# Reading an antibody interface on a Rhizobium DUF6894 protein

The binder covers a largely helical surface of a DUF6894 domain-containing protein from Rhizobium. Charged residues lie at one end of this patch, and alanines, serines and leucines at the other, with loops alongside.

Target sequence: MPRFYFNILSEAGSLDDWEGTELPDLDAARMEAVRDARALMSSAVLLGYDIASRSVEIRNETGDILLVLPFSEAVKRVG

Starting antibody Fv: VH: QVQLVQSGAEVKKPGSSVKVSCKASGGRSGYHPLSWVRQAPGQGLEYLGEVLMLLDLINYNKKFKGRVTITADKSTSTAYMELSSLRSEDTAVYYCARLTPVDVSEEDLQAYWGQGTMVTVSS VL: DVVMTQSPLSLPVTLGQPASISCRSSQSLLDSDGDNLLNWFQQRPGQSPRRLIYKGSNRASGVPDRFSGSGSGTDFTLKISRVEAEDVGVYYCMQDLQLPLTFGQGTKLEIK

Modelled complex:
């Protein structure tokens, strides 16, 4: 299975995922990034922080950027 | 399975500091707030603060502001709580815990509390 | 800060009989989704606490069905339908609607 790396991008820079995760394809990696973004936003809101301006950057093993998912796109706005 | 393992018991003198560690293993432990709570002998539970380890986002109970410092080392998945200017009233068991479920999967709900670290402050 | 008040603080119970513990908050614990952000923890003698109930009425994994939570807003109840010897310990309510997280004083359950 290919391995994907999920970096967290902010204005302060990149928080790199050194471990990576083996997933079958990019569609699976995108779903994982959505879950990660939602989990982090939920936790951050509890502590009183808004981190919706951050993004998940998905890279492959050779370092190529496959997708950049803004946290704001991981959720649907209601009202 | 998420597990929270704390450092060992400590005996400290008044005026000194103590630093307790909490290693959070398993799952996406850095994605959830990790809280620090203490319990003096025969007393109830008292919240000190918490950290979201992945992003280094921290909140302190204002009651302890200035004496409590919470840090995290993402490379070892370990959080630290340091309490300064110790007094005899700070004698307590100090816990790290996942107090607020973010994802209510059954596995995430089972690993709520570390084993506790007894800190004794005596003259 | 949200003040959490438990009653009773000491609860002697005959084995096999029901037990009921009350928790009142100084303000409503309902969030915008209609969930009551109220938790119950059990601390057996010499052990770390463990979660029994989250969001007012949901049993945590591995918690026997003799434990139930009810209530809404500011008034909550933990019930044990039939007390067993292993239920001895101290029970705490906690709100997680806002920081700082705050606990009730605890209710010590003992077998008479």
């Amino acid at each position: 299975m290919p391995r994907f790396y999920f970096n967290i991008l902010s204005e302060a820079g990149s928080l790199d995922d050194w471990e990576g995760t083996e997933l079958p394809d990019l569609d699976a990696a995108r779903m994982e990034a959505v879950r990660d973004a939602r989990a982090l936003m939920s936790s951050a809101v509890l502590l009183g922080y808004d981190i919706a301006s951050r993004s998940v950057e998905i890279r492959n093993e050779t370092g190529d950027i496959l997708l950049v998912l803004p946290f704001s796109e991981a959720v649907k706005r209601v009202g | 399975q998420v597990q929270l393992v704390q450092s060992g018991a400590e005996v400290k003198k008044p005026g000194s500091s103590v630093k307790v560690s909490c290693k959070a293993s398993g799952g996406r432990s850095g994605y959830h707030p990790l809280s620090w709570v203490r319990q003096a002998p025969g007393q109830g539970l008292e919240y000190l603060g918490e950290v979201l380890m992945l992003l280094d986002l921290i909140n302190y109970n204002k009651k302890f502001k200035g004496r409590v410092t919470i840090t995290a080392d993402k490379s070892t998945s370990t959080a630290y709580m340091e309490l300064s200017s110790l007094r005899s009233e700070d004698t307590a068991v100090y816990y790290c815990a996942r107090l607020t479920p973010v994802d209510v999967s059954e596995e995430d709900l089972q690993a709520y509390w570390g084993q506790g670290t007894m800190v004794t402050v005596s003259s | 800060d949200v003040v959490m008040t438990q009653s009773p603080l000491s609860l002697p119970v005959t084995l096999g009989q029901p037990a009921s513990i009350s928790c009142r908050s100084s303000q409503s614990l309902l969030d915008s989704d209609g969930d009551n952000l109220l938790n119950w923890f059990q601390q057996r003698p010499g052990q770390s606490p463990r979660r029994l109930i989250y969001k007012g009425s949901n049993r945590a994994s591995g918690v026997p069905d003799r434990f139930s939570g009810s209530g809404s807003g500011t008034d909550f109840t933990l019930k044990i339908s039939r007390v067993e010897a292993e239920d001895v310990g101290v029970y705490y309510c906690m709100q997680d609607l806002q920081l700082p997280l705050t606990f009730g004083q605890g209710t010590k359950l003992e077998i008479k």

Numbering runs sequentially along each chain and follows no antibody scheme. All structures and binding effects here are computed predictions, not experimental findings.

## Heavy-chain E50F

Problem: If we swap in E50F, is the binder predicted to hold the target any differently?

Solution: Yes, its predicted hold is far weaker. Heavy-chain Glu50 rests against target Leu47. Phenylalanine might seem a natural partner for leucine, but the mutant has no reliable pose, perhaps because the rigid ring does not fit.

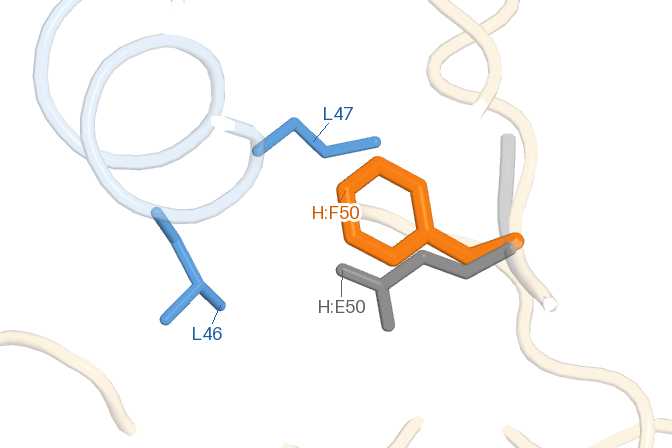
Heavy-chain E50F is laid onto the earlier pose by target Leu46 and Leu47, with the old side chain gray, the new orange and target residues blue. Throughout, dashed lines are the polar contacts of just the one model drawn; the text counts only contacts that most of the models share.

## Heavy-chain Y31W

Problem: Is Y31W expected to keep, gain or lose binding?

Solution: It is expected to lose binding. Heavy-chain Tyr31 hydrogen-bonds to target Asp36 and lies against Asp36 and Leu40. Tryptophan is bulkier and lacks the hydroxyl, which may explain why the mutant cannot be placed with confidence.

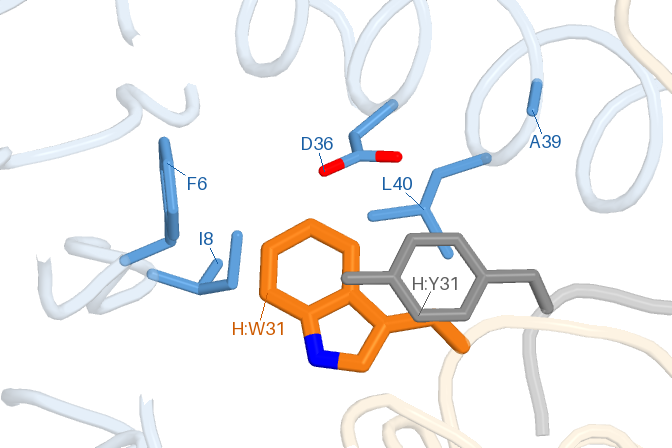
Heavy-chain Y31W is shown with target Asp36, Ala39 and Leu40.

## Heavy-chain R28Q, P33T, L52P and T100Y

Problem: State whether these swaps are favorable or unfavorable for predicted binding.

Solution: Strongly unfavorable. Heavy-chain Arg28 forms salt bridges with target Glu32 and Asp36. Heavy-chain Pro33 and Leu52 cover target Ser43 and Leu47, while heavy-chain Thr100 grazes target Leu46. Charge and shape change together, the pose becomes uncertain, and no single swap can be blamed.

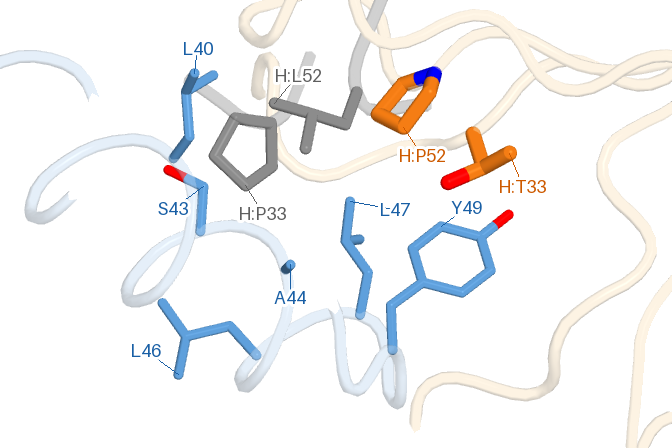
Heavy-chain L52P and P33T are shown with target Ser43, Ala44 and Leu47.

## Heavy-chain L54Q and N59I

Problem: How do these swaps change affinity?

Solution: They are predicted to lower it. Heavy-chain Leu54 nestles against target Leu15 and Leu40, whereas heavy-chain Asn59 only brushes target Leu47. Polar glutamine plausibly suits those leucines poorly, but the mutant has no dependable pose and either swap could be responsible.

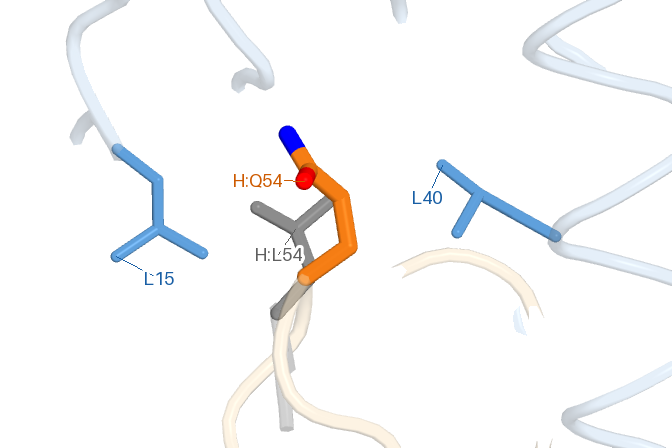
Heavy-chain L54Q is shown with target Leu15 and Leu40.

## Heavy-chain R28G

Problem: How would R28G change engagement with the target?

Solution: It greatly weakens predicted engagement. Glycine cannot form the salt bridges from heavy-chain Arg28 to target Glu32 and Asp36, and no convincing pose remains. The charge pairing probably matters, though glycine may also loosen the loop.

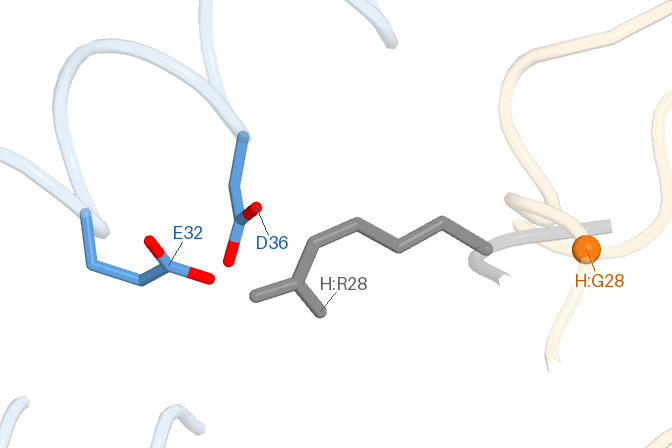
Heavy-chain R28G is laid onto the earlier pose by target Glu32 and Asp36.

## Heavy-chain S29T

Problem: What's the binding verdict on S29T?

Solution: Indifferent, with no real predicted change. Neither side chain steadily touches the target. Contacts shift elsewhere: heavy-chain Asp103 gains a salt bridge to target Arg35, for example, while light-chain Leu99 leaves target Leu47. The swap is not kept.

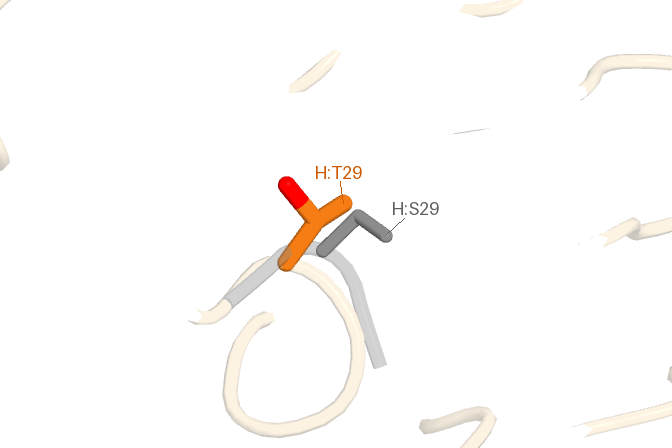
Heavy-chain S29T is shown with no target residue near enough to draw.

## Heavy-chain I58V, V102F, V104T and E106P

Problem: With these swaps, does the binder hold on any differently?

Solution: Not really; its predicted hold is about the same. Heavy-chain Val58 keeps the backbone hydrogen bond to target Tyr49. Heavy-chain Phe102 adds contact with target Leu46, heavy-chain Thr104 reaches target Ala39, and heavy-chain Pro106 makes no steady contact. Heavy-chain Leu57 loses target Ala44. The added contacts bring no net benefit, and the swaps are dropped.

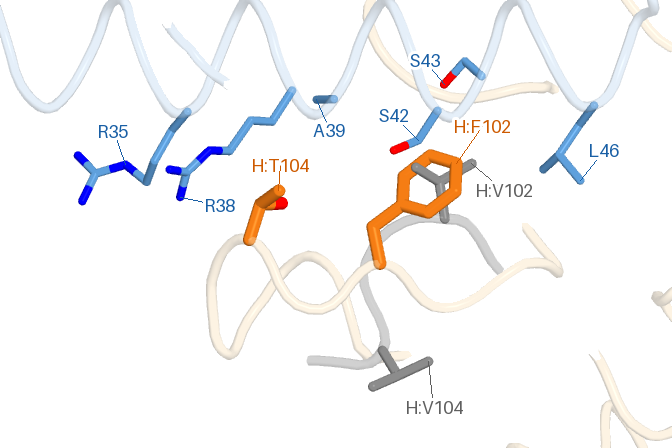
Heavy-chain V102F and V104T are shown with target Ala39, Ser42, Ser43 and Leu46.

## Heavy-chain P33A, L54I and L57A with light-chain L99A

Problem: Should we expect this mutant to keep, gain or lose binding?

Solution: We should expect a loss. The original side chains cover target Leu15, Leu40, Ser43, Ala44, Leu47 and Tyr49. The alanines shrink that hydrophobic cover and isoleucine reshapes it, which together may account for the uncertain pose.

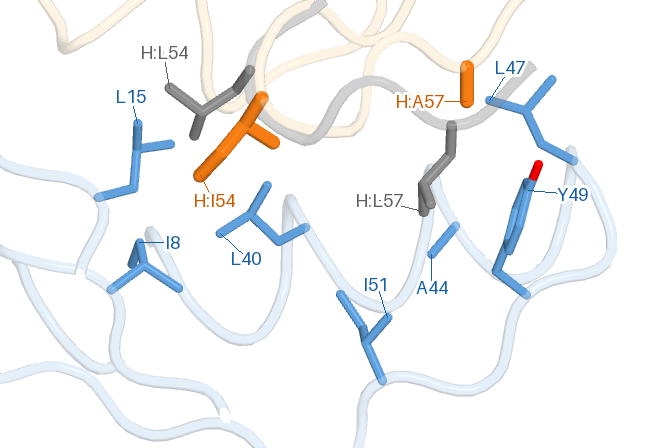
Heavy-chain L54I and L57A are shown with target Leu15, Leu40, Ala44 and Tyr49.

## Heavy-chain I58T and V102Y

Problem: State whether this pair is favorable or unfavorable for binding.

Solution: Neither; it is predicted to be neutral. Heavy-chain Thr58 preserves the backbone bond to target Tyr49, and heavy-chain Tyr102 lies on target Ser42 and Ser43 as valine does, its ring finding no new partner. Heavy-chain Leu57 loses target Ala44. The pair is not kept.

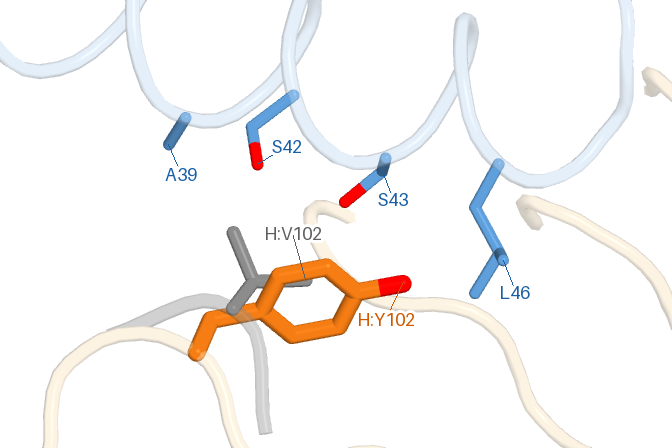
Heavy-chain V102Y is shown with target Ala39, Ser42, Ser43 and Leu46.

## Heavy-chain V102T

Problem: How does V102T change affinity?

Solution: Predicted affinity is essentially unchanged. Heavy-chain Thr102 only skims target Ala39, Ser42 and Ser43, suggesting that valine's closer fit against the serines contributes little. The starting design remains the best design so far.

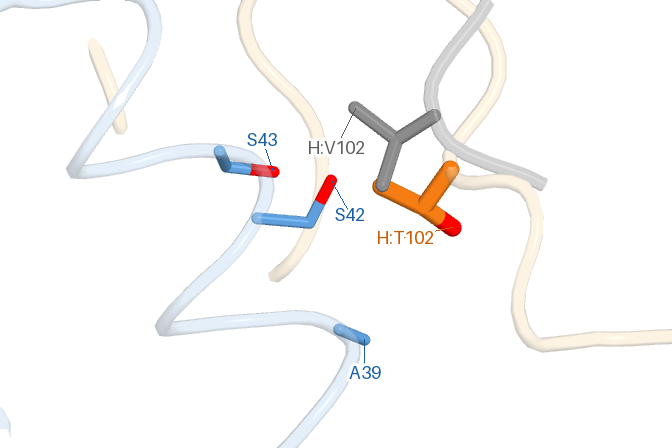
Heavy-chain V102T is shown with target Ala39, Ser42 and Ser43.

## Heavy-chain L54F and I58V

Problem: How would these swaps change engagement?

Solution: They weaken modelled engagement, leaving no trustworthy pose. Heavy-chain Val58 retains its bond to target Tyr49 in an earlier neutral combination, so suspicion falls on heavy-chain Phe54. Its ring may crowd target Leu15 and Leu40, although L54F is not tested alone.

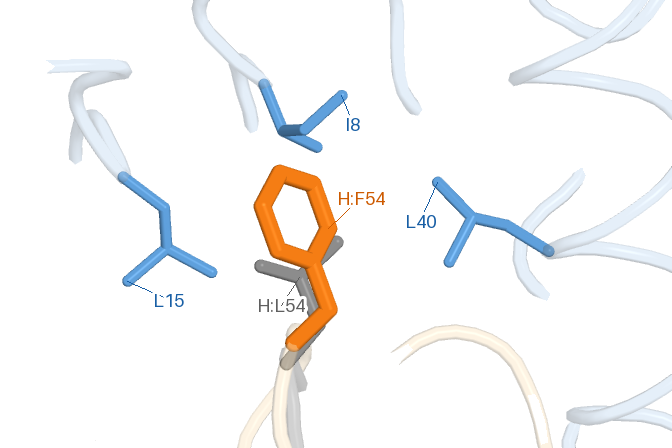
Heavy-chain L54F is shown with target Ile8, Leu15 and Leu40.

## Heavy-chain V104N

Problem: What's the binding verdict on V104N?

Solution: Favorable, with stronger predicted binding. Neither residue steadily contacts the target, and the one new encounter puts heavy-chain Arg28 near the like-charged target Arg35. The contacts do not explain the gain. This mutant becomes the best design so far.

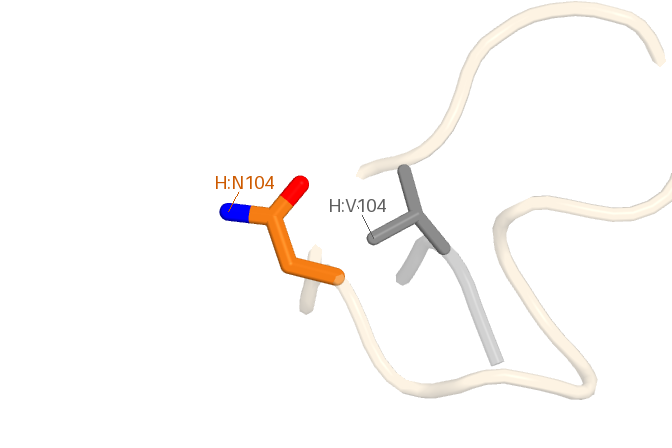
Heavy-chain V104N is shown with no target residue near enough to draw.

## Heavy-chain I58T

Problem: If we now swap in I58T alone, does the binder hold on differently?

Solution: Yes, it is predicted to hold on better, and the swap is kept. The backbone bond to target Tyr49 persists. Heavy-chain Leu52 gains contact with target Ala44, while heavy-chain Val102 loses a backbone bond to target Ser42. The benefit may be indirect and depend on context, since I58T is neutral when paired with V102Y in the starting design.

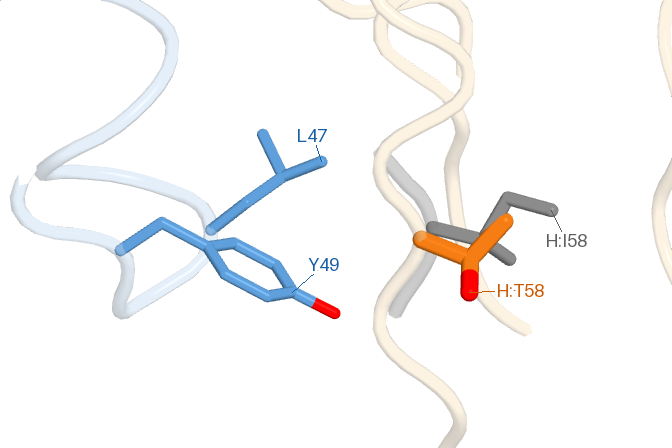
Heavy-chain I58T is shown with target Leu47 and Tyr49.

## Heavy-chain G30L and V102N

Problem: Is this mutant expected to keep, gain or lose binding?

Solution: It is expected to gain binding, and both swaps carry forward. Where valine rests on target Ser42 and Ser43, heavy-chain Asn102 sits against target Ala39 and hydrogen-bonds to its backbone and to target Ser43. Some contacts with target Ser43 and Leu47 lapse elsewhere. The amide may supply bonds that phenylalanine, tyrosine and threonine miss. Heavy-chain position 30 makes no steady contact before or after, but leucine there could still influence the loop.

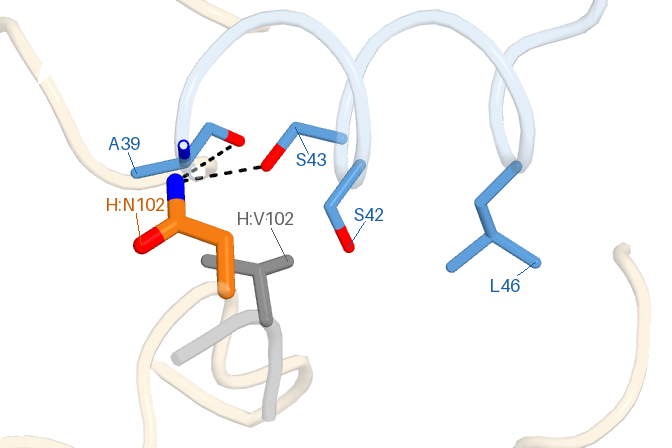
Heavy-chain V102N is shown with target Ala39, Ser42, Ser43 and Leu46.

## Heavy-chain S105Y and E106P with light-chain A60D and D96S

Problem: State whether these swaps are favorable or unfavorable for predicted binding.

Solution: Favorable, and all are kept. Unlike serine, heavy-chain Tyr105 reaches the helix, lying against target Arg35 and Ala39 and hydrogen-bonding to target Asp36, which loses its salt bridge to heavy-chain Arg28. Heavy-chain Pro106 brushes target Arg35, light-chain Ser96 grazes target Leu46 as aspartate does, and light-chain Asp60 has no steady contact. Heavy-chain Pro33 and Asn59 also settle against target Leu47. Tyrosine is a plausible contributor, but no swap is isolated.

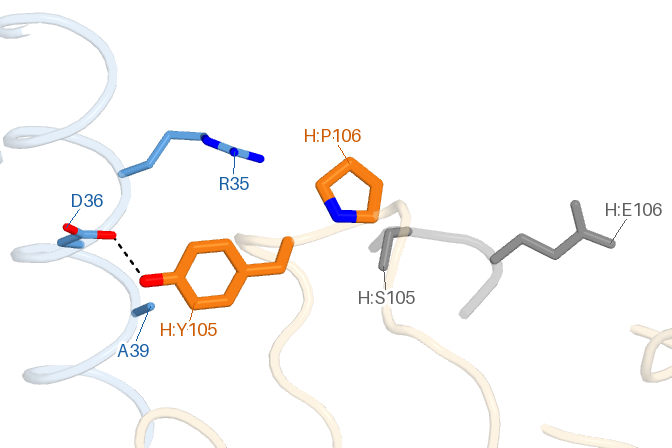
Heavy-chain S105Y and E106P are shown with target Arg35, Asp36 and Ala39, with the old binder laid onto the new pose.

## Heavy-chain N104I

Problem: How does N104I change affinity?

Solution: It lowers predicted affinity and is dropped. By now heavy-chain Asn104 touches target Arg38 and Ala39. Isoleucine keeps both and adds target Arg35, but among other shifts, heavy-chain Glu107 loses its salt bridge to that arginine. Since asparagine also beats valine, these charged surroundings may favor a polar residue.

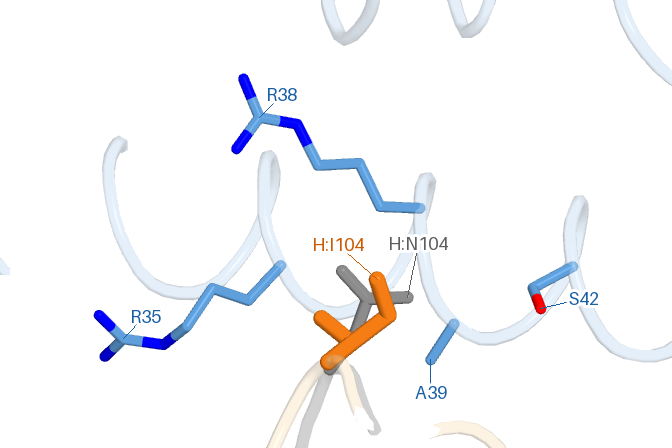
Heavy-chain N104I is shown with target Arg35, Arg38 and Ala39.

## Heavy-chain L55I, L57W, T58D and N59P

Problem: How would these swaps change engagement?

Solution: They sharply weaken predicted engagement and are dropped. Heavy-chain Leu55 and Leu57 cover target Leu40, Ala44 and Tyr49, while heavy-chain Thr58 and Asn59 hydrogen-bond to target Tyr49 and the Leu47 backbone, respectively. The mutant has no reliable pose. Added bulk, a new charge and proline's constrained backbone could each disrupt this stretch.

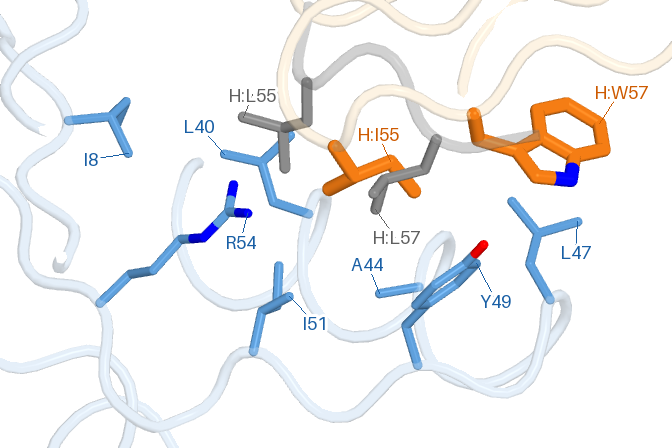
Heavy-chain L55I and L57W are shown with target Leu40, Ala44 and Tyr49.

## The overall best design

The best design carries heavy-chain G30L, I58T, V102N, V104N, S105Y and E106P with light-chain A60D and D96S. It is predicted to bind far better than the start, and its modelled interface is confident.

Final sequence: VH: QVQLVQSGAEVKKPGSSVKVSCKASGGRSLYHPLSWVRQAPGQGLEYLGEVLMLLDLTNYNKKFKGRVTITADKSTSTAYMELSSLRSEDTAVYYCARLTPNDNYPEDLQAYWGQGTMVTVSS VL: DVVMTQSPLSLPVTLGQPASISCRSSQSLLDSDGDNLLNWFQQRPGQSPRRLIYKGSNRDSGVPDRFSGSGSGTDFTLKISRVEAEDVGVYYCMQSLQLPLTFGQGTKLEIK

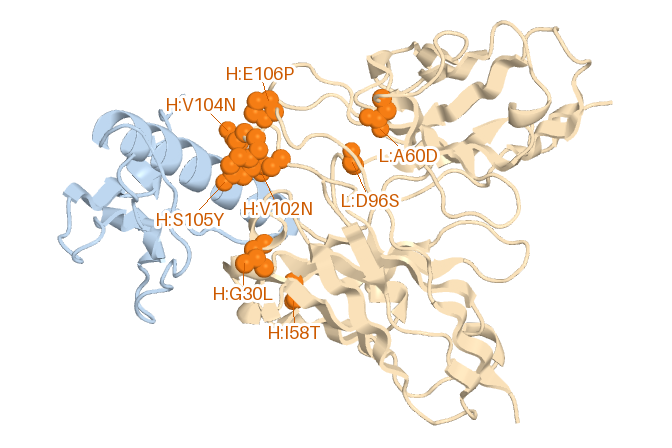
The final complex shows the target in pale blue and the binder in pale orange, with changed side chains as orange spheres.

## What this target wants

At the helix's charged end, the predictions favor complementary charges: heavy-chain Arg28 with target Glu32, and heavy-chain Glu107 with target Arg35. Nearby, they favor side chains that can both pack and hydrogen-bond, with heavy-chain Asn102, Asn104 and Tyr105 surrounding target Ala39.

Over target Leu15, Leu40, Ala44, Leu47 and Tyr49, they favor keeping the nonpolar cover of heavy-chain Pro33, Leu52, Leu54, Leu55 and Leu57 and light-chain Leu99, although these are changed only in combinations. Single swaps support heavy-chain Tyr31, Glu50 and Thr58.

The predictions argue against removing heavy-chain Arg28, adding ring bulk at heavy-chain 31 or 50, putting a branched hydrophobic residue at heavy-chain 104, or extensively rebuilding heavy-chain 55 to 59. Every mutant that replaces heavy-chain Leu54 also fares worse.